A nanobody against a PemK/MazF-family toxin: reading the interface one edit at a time

A phenylalanine on a helix near the end of the target chain is the landmark of this site. It is a broad, greasy, aromatic surface with acidic residues nearby, and the binder's second loop lies against it. The target is a type II toxin-antitoxin system PemK/MazF family toxin from Treponema primitia, possibly one domain of the full protein. Toxins of this family typically cut RNA.

Target sequence: MKPFDIFVAYISWKTGGKRRPVLMISTGDNNGPTASAAYGFGITTQYANKSETIKAKYYKIVDWKLAGLEKQSYVDTVRLLKLPPDVVSKAKPIGKLTQEDIEFLIAFLEK

The binder is a nanobody, a single antibody domain that reaches its target mainly through three loops, CDR1, CDR2 and CDR3.

Starting binder sequence: DVQLQASGGGSVQAGGSLRLSCVASQNIFSDYVMGWYRQVPGSQRERVALIGRRTILYAGSVEGRFTISRDNAKNSIYLQMNNLKPEDSAVYYCRAIRSRSYWGQGTQVTVSS

Backbone model:
Amino acid sequence: MKPFDIFVAYISWKTGGKRRPVLMISTGDNNGPTASAAYGFGITTQYANKSETIKAKYYKIVDWKLAGLEKQSYVDTVRLLKLPPDVVSKAKPIGKLTQEDIEFLIAFLEK
Amino acid sequence: DVQLQASGGGSVQAGGSLRLSCVASQNIFSDYVMGWYRQVPGSQRERVALIGRRTILYAGSVEGRFTISRDNAKNSIYLQMNNLKPEDSAVYYCRAIRSRSYWGQGTQVTVSS
């Protein structure tokens, strides 16, 4: 797994969970006295019915098809997901962001 | 490897305009994100504008005043800088980004009040 790879993971919340694409942001460090966690953002197709405040934190993926996604998708930057190391080590990427989306996501996050 | 040559810097009074150019040594249009960055001494280099295949982005401080553009026939990108302010004074760098990034030499822009 490398930064900006996309993989499917089970994302849980209080009333259940769902398998969703996740964008890897950091892979963590398992070399050293303490392992560090991996982090990512969820990817969603649910945009139109969100508040304007939430929409402002959704990055619209330009090259979603080349990234391995099936329809227009958004990076949900509202929540940074902590990913267990065993989930990350077993994950297989379904794709990755294109260089255009990587650079524009980075710029989006620096706002 | 991509070689980039930036030019068009100079001195102007506030309210003036300059156009920066950056010429690449090879075709850069299908695969590269291109950008302009600037640096004031003692500070980190900051992003001014990006242009990709389908997307353009500006720093908030220059939006509405600066325009990035691309000319396929000349293998070049440009930065049109209008309504210049003293705080726009910096060394400006162009950048080409794919699997790795390449930087041009800087061109100095100086805006007098």
């Amino acid at each position: 797994m490398k930064p900006f790879d996309i993989f499917v993971a089970y994302i849980s919340w209080k009333t259940g969970g769902k398998r969703r694409p996740v964008l890897m942001i950091s892979t963590g460090d398992n070399n050293g006295p303490t392992a560090s966690a991996a982090y990512g953002f969820g990817i969603t197709t649910q945009y139109a019915n969100k508040s304007e405040t939430i929409k402002a934190k959704y990055y619209k993926i330009v090259d979603w098809k080349l990234a391995g996604l099936e329809k227009q998708s958004y990076v949900d930057t509202v929540r940074l997901l902590k990913l267990p190391p065993d989930v990350v080590s077993k994950a297989k990427p379904i794709g990755k962001l294109t260089q255009e989306d990587i650079e524009f996501l980075i710029a989006f996050l620096e706002k | 490897d991509v070689q980039l040559q930036a030019s068009g810097g100079g001195s102007v009074q506030a309210g003036g305009s300059l156009r920066l150019s950056c010429v690449a040594s090879q075709n850069i249009f299908s695969d590269y994100v291109m950008g302009w960055y600037r640096q004031v001494p003692g500070s980190q280099r900051e992003r001014v504008a990006l242009i990709g295949r389908r997307t353009i982005l500006y720093a908030g401080s220059v939006e509405g005043r600066f325009t990035i553009s691309r000319d396929n026939a000349k293998n070049s990108i440009y930065l049109q800088m209008n309504n210049l302010k003293p705080e726009d004074s910096a060394v400006y760098y162009c950048r080409a980004i794919r699997s790795r990034s390449y930087w041009g030499q800087g061109t100095q822009v100086t805006v007098s009040s």

Residue numbers simply count along each chain as shown; they do not follow an antibody numbering scheme. Structures and outcomes alike are computed, never measured: each verdict on binding comes from a score predicted for the interface.

The landmark is the target's F104. In the starting model, the binder's L50, T55 and L57, all in CDR2, pack against it. Around it lie the target's acids: E100 and E103 on the same helix, E110 further along, and D63 on a nearby loop. The binder's R53 and R54 form salt bridges with D63, and its framework R47 pairs with E110. V33 in CDR1 rests on E100 and E103, while I97 in CDR3 covers Q99 and E103. Each step below edits the current lead, which at first is this starting design.

Step 1. Problem: The binder's R53 sits in CDR2, facing the target's acidic loop. Would R53S be a predicted gain or a predicted loss for binding to the target?
Solution: A loss, by prediction, and the current lead stays. R53 forms a salt bridge with the target's D63, and its backbone hydrogen-bonds to E100. The model finds no trustworthy placement for S53. A likely reason is charge: serine is neutral and cannot replace arginine's salt bridge to an acid.

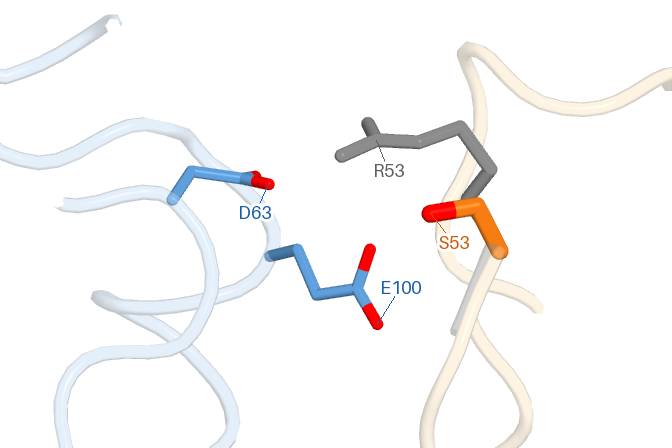
R53S laid onto the earlier design's pose, with the old side chain in gray, the new one in orange and the target's D63 and E100 in blue. Throughout, dashed lines are the polar contacts of just the one model drawn; the text follows the consensus of the predictions, so the two can differ.

Step 2. Problem: I51, also in CDR2, only grazes the target's F104. Does I51V leave the predicted binding intact?
Solution: No, it is predicted to impair binding, so I51 is kept. The edit swaps one greasy side chain for a slightly smaller one, and the variant's interface is not modelled reliably enough to compare. Lost bulk may matter, but so light a contact does not really explain the result.

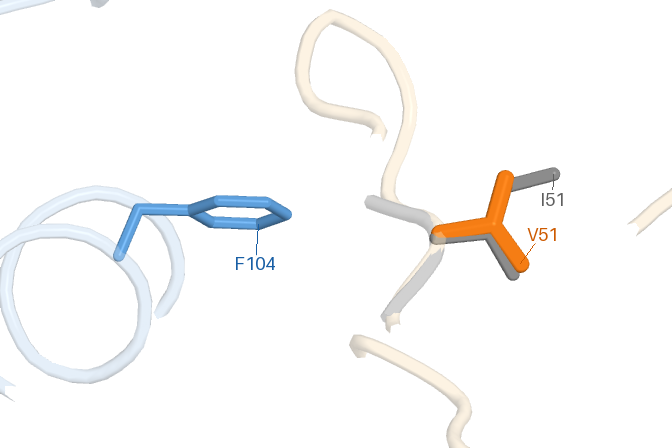
I51V laid onto the earlier design's pose, beside the target's F104.

Step 3. Problem: I56 is another CDR2 isoleucine at the edge of F104. Is I56M predicted to let the binder engage the target more strongly?
Solution: No, less strongly, according to the prediction, and the lead is unchanged. I56 has only a marginal contact with the target's F104, and M56 has no dependable modelled position. Both side chains are hydrophobic, so loss of greasiness is not the answer. The contacts leave this one unexplained.

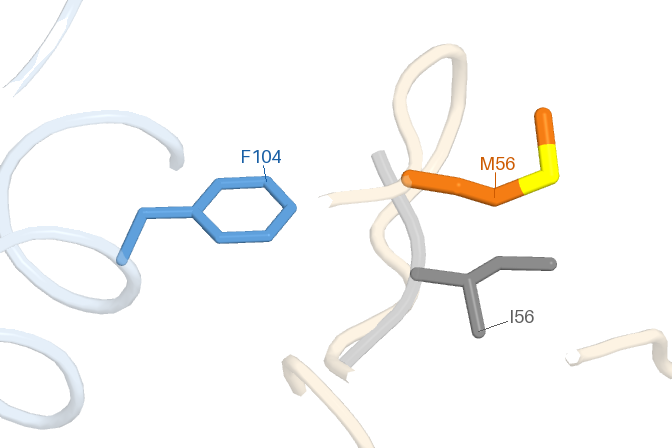
I56M beside the target's F104.

Step 4. Problem: Two edits come together, V33N in CDR1 and I56P in CDR2. Compare the V33N + I56P variant with the current lead: which is predicted to bind the target more tightly?
Solution: The current lead is, in the prediction, and it carries on. V33 packs on the target's E100 and E103, while I56 just reaches F104. Neither new residue is placed with confidence. Asparagine is more polar than valine and proline stiffens a backbone, so either edit could be to blame; the pair cannot be separated here.

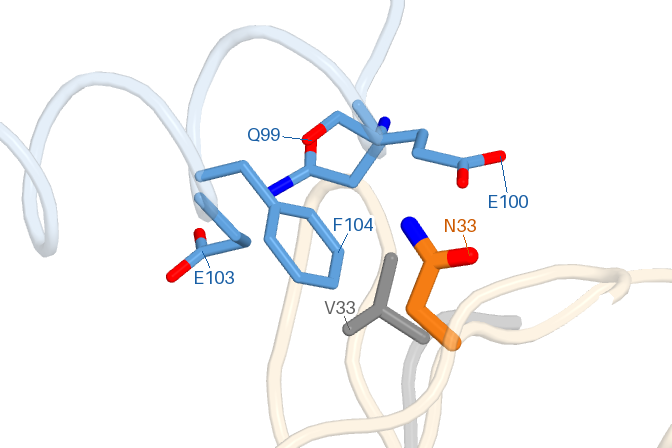
V33N laid onto the earlier design's pose, near the target's Q99, E100, E103 and F104.

Step 5. Problem: I97 in CDR3 packs on the target's Q99 and E103. Is the binder predicted to bind better or worse after I97Y?
Solution: Neither; predicted binding is about the same, and the lead keeps I97. Tyrosine is larger and aromatic, with a hydroxyl that isoleucine lacks. Its contacts are not modelled with confidence, so whether it replaces the old packing is unknown. The prediction suggests only that this position tolerates the change.

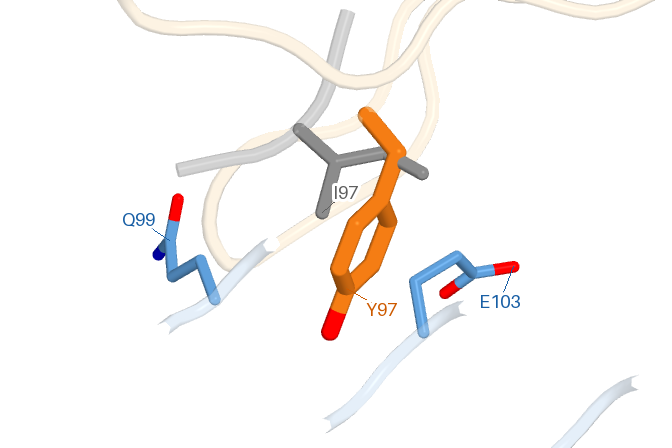
I97Y beside the target's Q99 and E103.

Step 6. Problem: Next to it in CDR3, R98 carries a positive charge but makes only a slight contact with the target's Q99. Would R98G be a predicted gain or a predicted loss for binding to the target?
Solution: A gain, as predicted, and G98 joins the current lead. The edit removes the entire side chain, yet the modelled contact with Q99 is as slight as before. The contacts therefore do not show where the gain comes from. At most, they suggest that the long charged side chain was doing little useful work here.

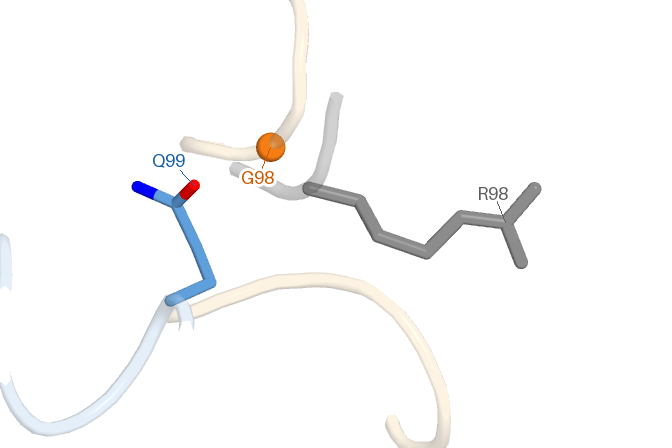
R98G beside the target's Q99.

Step 7. Problem: G52 lies in CDR2 where the loop passes close to the target's E100 and F104. Does G52S leave the predicted binding intact?
Solution: No, it is predicted to impair binding severely, and the lead retains G52. The glycine touches both target residues only lightly, and the model offers no reliable pose for S52. Serine is small, but glycine has no side chain at all, so lack of room is a reasonable inference.

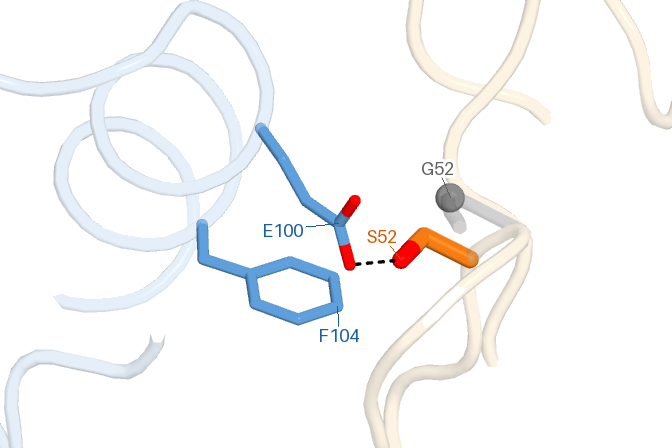
G52S beside the target's E100 and F104.

Step 8. Problem: Two CDR2 edits arrive together, R54K and L57M. Is R54K + L57M predicted to let the binder engage the target more strongly?
Solution: Yes, more strongly, by prediction, and both edits enter the current lead. K54 keeps everything R54 had: packing on the target's V62, the salt bridge with D63 and the backbone hydrogen bond to E100. M57 still packs on F104 and A107, and now reaches K111 too. That added contact may help, but the step does not show which edit earns the gain.

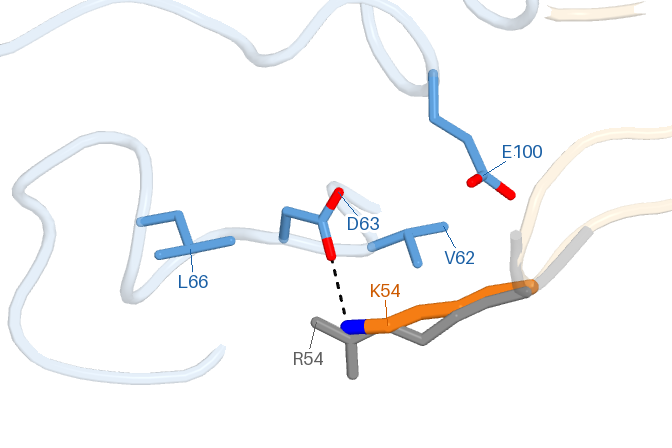
R54K beside the target's V62, D63, L66 and E100.

Step 9. Problem: L50 packs on the target's F104, and G52 sits close by. Compare the L50R + G52S variant with the current lead: which is predicted to bind the target more tightly?
Solution: The current lead is, by a wide predicted margin, and it stands. Neither R50 nor S52 has a believable modelled position. G52S has already been predicted to be very harmful alone, so it could account for the loss. Arginine is also a poor chemical match for greasy F104, but its share cannot be measured from this pair.

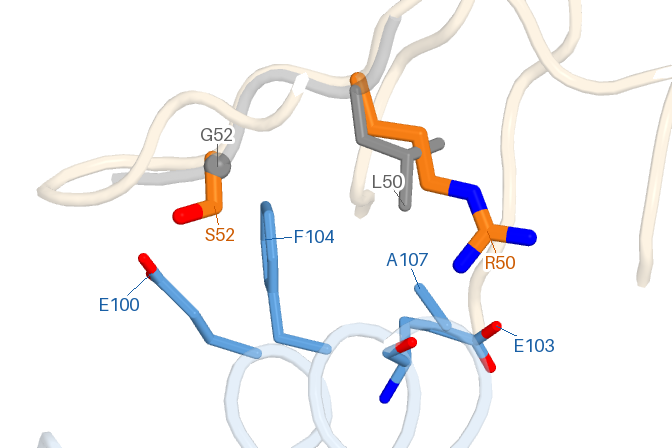
L50R and G52S laid onto the earlier design's pose, near the target's E100, E103, F104 and A107.

Step 10. Problem: T55 in CDR2 hydrogen-bonds to the target's E100 through both backbone and side chain, and packs on F104. Is the binder predicted to bind better or worse after T55S?
Solution: Its predicted binding improves, and S55 becomes part of the current lead. Serine keeps the hydroxyl and loses a methyl group. Every listed contact survives: both hydrogen bonds to E100 and the packing on F104. The gain is thus not visible in the contacts, though a slimmer side chain may simply fit more easily.

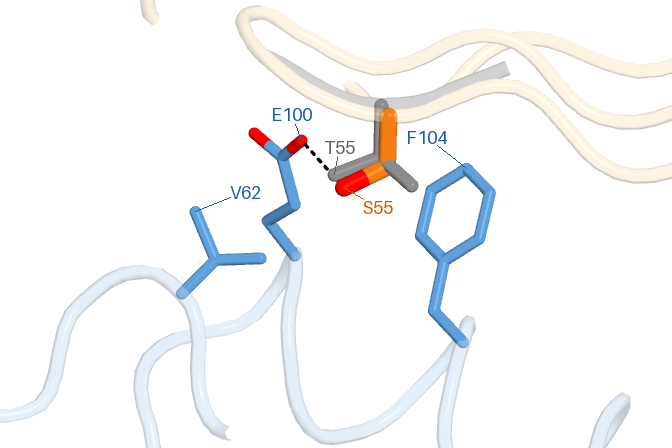
T55S beside the target's V62, E100 and F104.

Step 11. Problem: G52 comes up again, this time with a longer, charged replacement. Would G52E be a predicted gain or a predicted loss for binding to the target?
Solution: A loss, and a large one in the prediction, so glycine stays in the lead. G52 grazes the target's E100 and F104; E52 cannot be placed with confidence. Like serine, glutamate adds a side chain where there was none. It also brings a negative charge towards an acidic patch, which probably does not help.

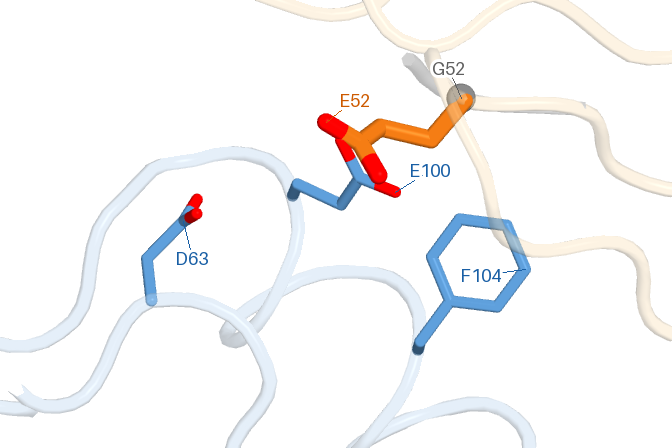
G52E laid onto the earlier design's pose, near the target's D63, E100 and F104.

Step 12. Problem: Two of the residues that cover F104 change at once. Does L50I + M57F leave the predicted binding intact?
Solution: Yes, essentially untouched, by prediction, and the lead keeps L50 and M57. I50 packs on the target's F104 just as L50 did. F57 holds F104 and A107 but gives up M57's contacts with F108 and K111. Both edits preserve hydrophobic character, which may be why the pair is tolerated; opposite effects that cancel cannot be excluded.

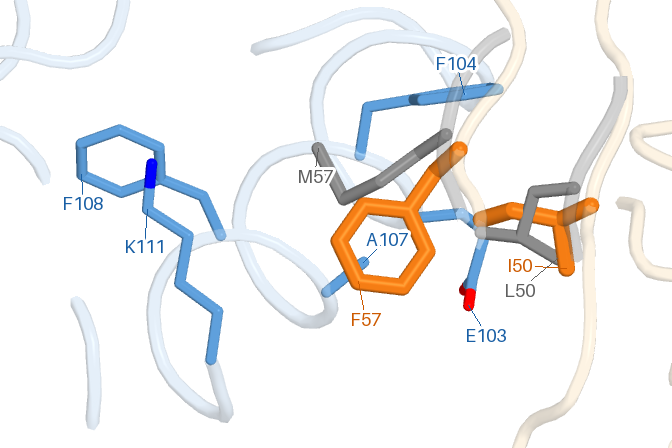
M57F and L50I beside the target's E103, F104, A107, F108 and K111.

Step 13. Problem: I51, at the margin of F104, is now offered a polar side chain. Is I51N predicted to let the binder engage the target more strongly?
Solution: No, less strongly, in the prediction, and I51 remains. N51 still just brushes the target's F104, while the neighbouring M57 loses its packing on F108. Asparagine is polar where isoleucine is greasy, a plausible source of the loss. Since valine also did worse, being hydrophobic seems not to be enough here.

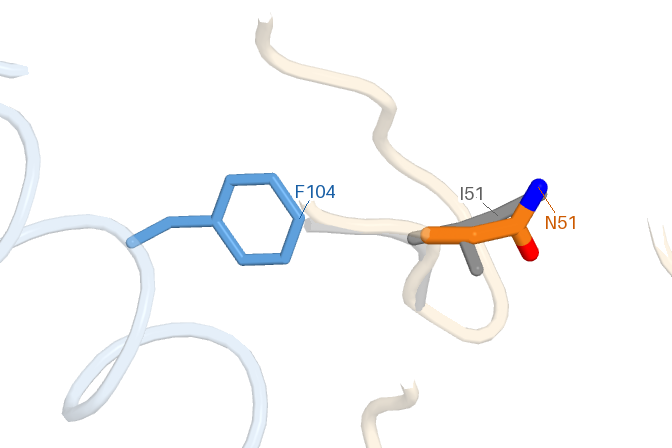
I51N beside the target's F104.

Step 14. Problem: S55 offers a hydroxyl to the interface, and this edit takes it away. Compare the S55A variant with the current lead: which is predicted to bind the target more tightly?
Solution: The current lead is, by a large predicted margin, and S55 is retained. A55 keeps the backbone hydrogen bond to the target's E100 and the packing on F104, but the side-chain hydrogen bond to E100 is gone. M57 also loses F108. The missing hydroxyl is the likeliest reason, as alanine is otherwise very similar to serine.

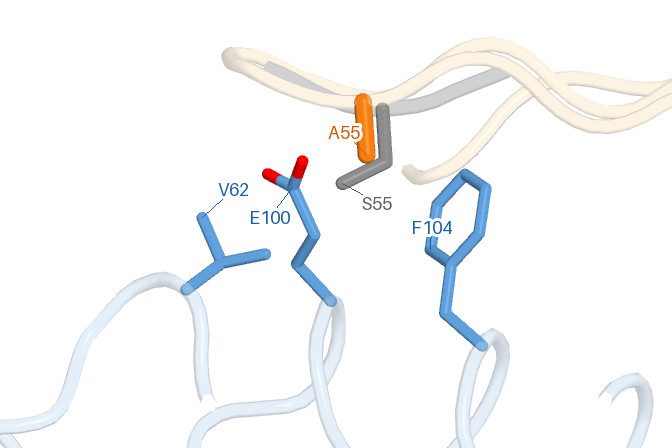
S55A beside the target's V62, E100 and F104.

Step 15. Problem: A pair of edits puts an acid at one position and a more polar ring at another. Is the binder predicted to bind better or worse after S55E + M57H?
Solution: Much worse, by prediction, and the lead does not move. E55 gains contacts, with a hydrogen bond to the target's Y59 and packing on V62, and it keeps its bonds to E100. But its negative charge lies close to the target's E100 and D101. H57 drops F108 and K111. Repulsion between like charges is a fair inference, though the two edits cannot be told apart.

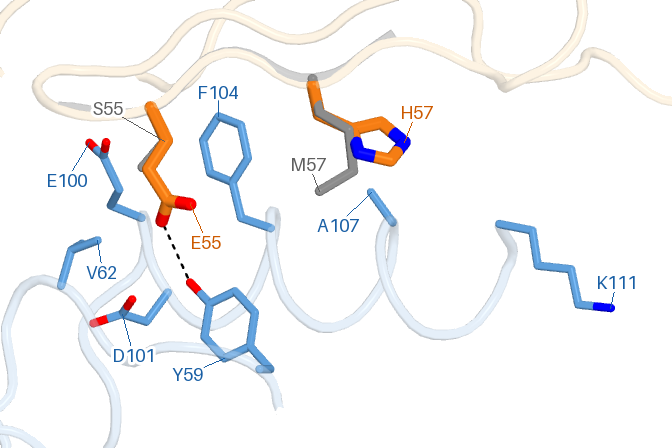
S55E and M57H near the target's Y59, V62, E100, D101, F104, A107 and K111.

Step 16. Problem: S55 lies against the target's F104, and this edit sets a second aromatic ring beside it. Would S55F be a predicted gain or a predicted loss for binding to the target?
Solution: A loss, predicted to be large, so serine stays. S55 bonds to the target's E100 and packs on F104, whereas F55 has no modelled pose worth trusting. Phenylalanine is far bulkier and has no hydroxyl, and either difference could account for the drop.

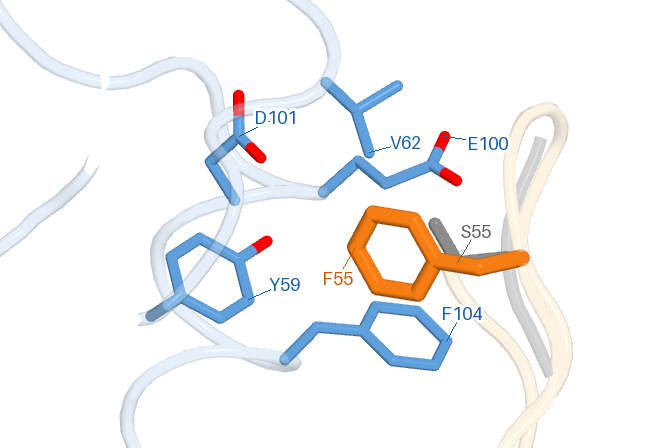
S55F laid onto the earlier design's pose, near the target's Y59, V62, E100, D101 and F104.

Step 17. Problem: Tyrosine is aromatic but does carry a hydroxyl, and here it comes with a new charge in CDR3. Does S55Y + G98K leave the predicted binding intact?
Solution: No, it is predicted to impair binding badly, and the lead keeps S55 and G98. Neither Y55 nor K98 is modelled with any certainty. Tyrosine's bulk is a likely problem, given how phenylalanine fared at the same position. Still, lysine also returns a positive charge to position 98, and its effect cannot be isolated.

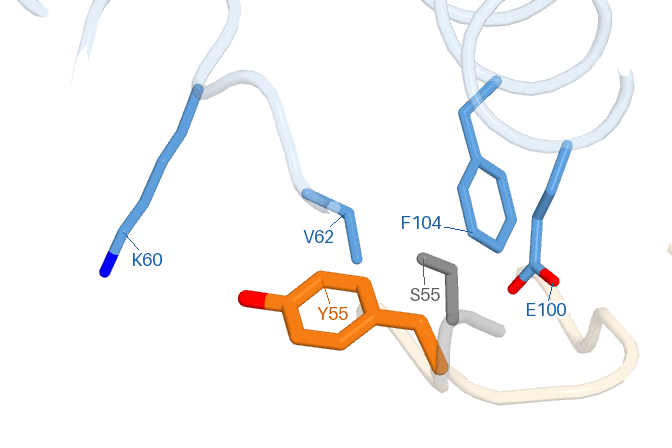
S55Y beside the target's K60, V62, E100 and F104.

Step 18. Problem: G98 just touches the target's Q99, and this edit gives it a small polar side chain. Is G98N predicted to let the binder engage the target more strongly?
Solution: No, about as strongly, the prediction indicates, and G98 is kept. N98 gains a backbone hydrogen bond to the target's Q99, yet the outcome hardly shifts. Perhaps this bond adds little overall.

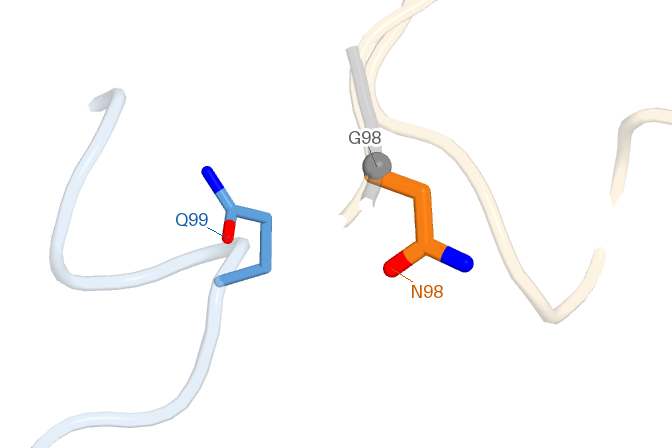
G98N beside the target's Q99.

The best design overall is therefore the starting nanobody with R98G, R54K + L57M and T55S. It is predicted to bind far better than the start, and the model is moderately confident of its interface.

Final binder sequence: DVQLQASGGGSVQAGGSLRLSCVASQNIFSDYVMGWYRQVPGSQRERVALIGRKSIMYAGSVEGRFTISRDNAKNSIYLQMNNLKPEDSAVYYCRAIGSRSYWGQGTQVTVSS

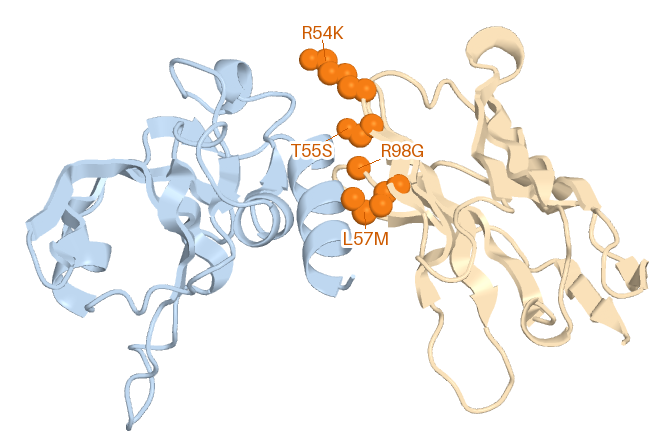
The whole final complex, with the target in pale blue, the binder in pale orange and the side chains that differ from the start as orange spheres.

What does this target want from a binder? The predictions favor a compact CDR2 laid over F104. Position 50 should be hydrophobic: leucine packs there, and isoleucine keeps the contact. Position 57 also suits a greasy side chain. Methionine covers F104, A107, F108 and K111, and phenylalanine seems tolerable, though it was tried only alongside L50I.

Position 55 is the most demanding. It favors a small side chain with a hydroxyl, serine above threonine. Alanine loses the side-chain bond to E100, and phenylalanine does badly in the predictions; so do glutamate and tyrosine, but each came with a second edit. Position 52 favors glycine, since even serine is predicted to be very costly. Isoleucine is preferred at 51 over valine and asparagine, and at 56 over methionine, for reasons the contacts leave unclear.

The target's acids call for positive charge. A basic residue at 54 pairs with D63 in both the arginine and lysine versions, and R47 pairs with E110. R53 is favored over serine, although in the final model it keeps only its backbone bond to E100, leaving D63 to K54. In CDR3, I97 can become tyrosine without clear predicted cost, and position 98 does better with glycine than with arginine, while asparagine is about equivalent.

What the predictions advise against, then, is adding a side chain at 52, bulk or a lost hydroxyl at 55, and probably extra negative charge near E100 and D101.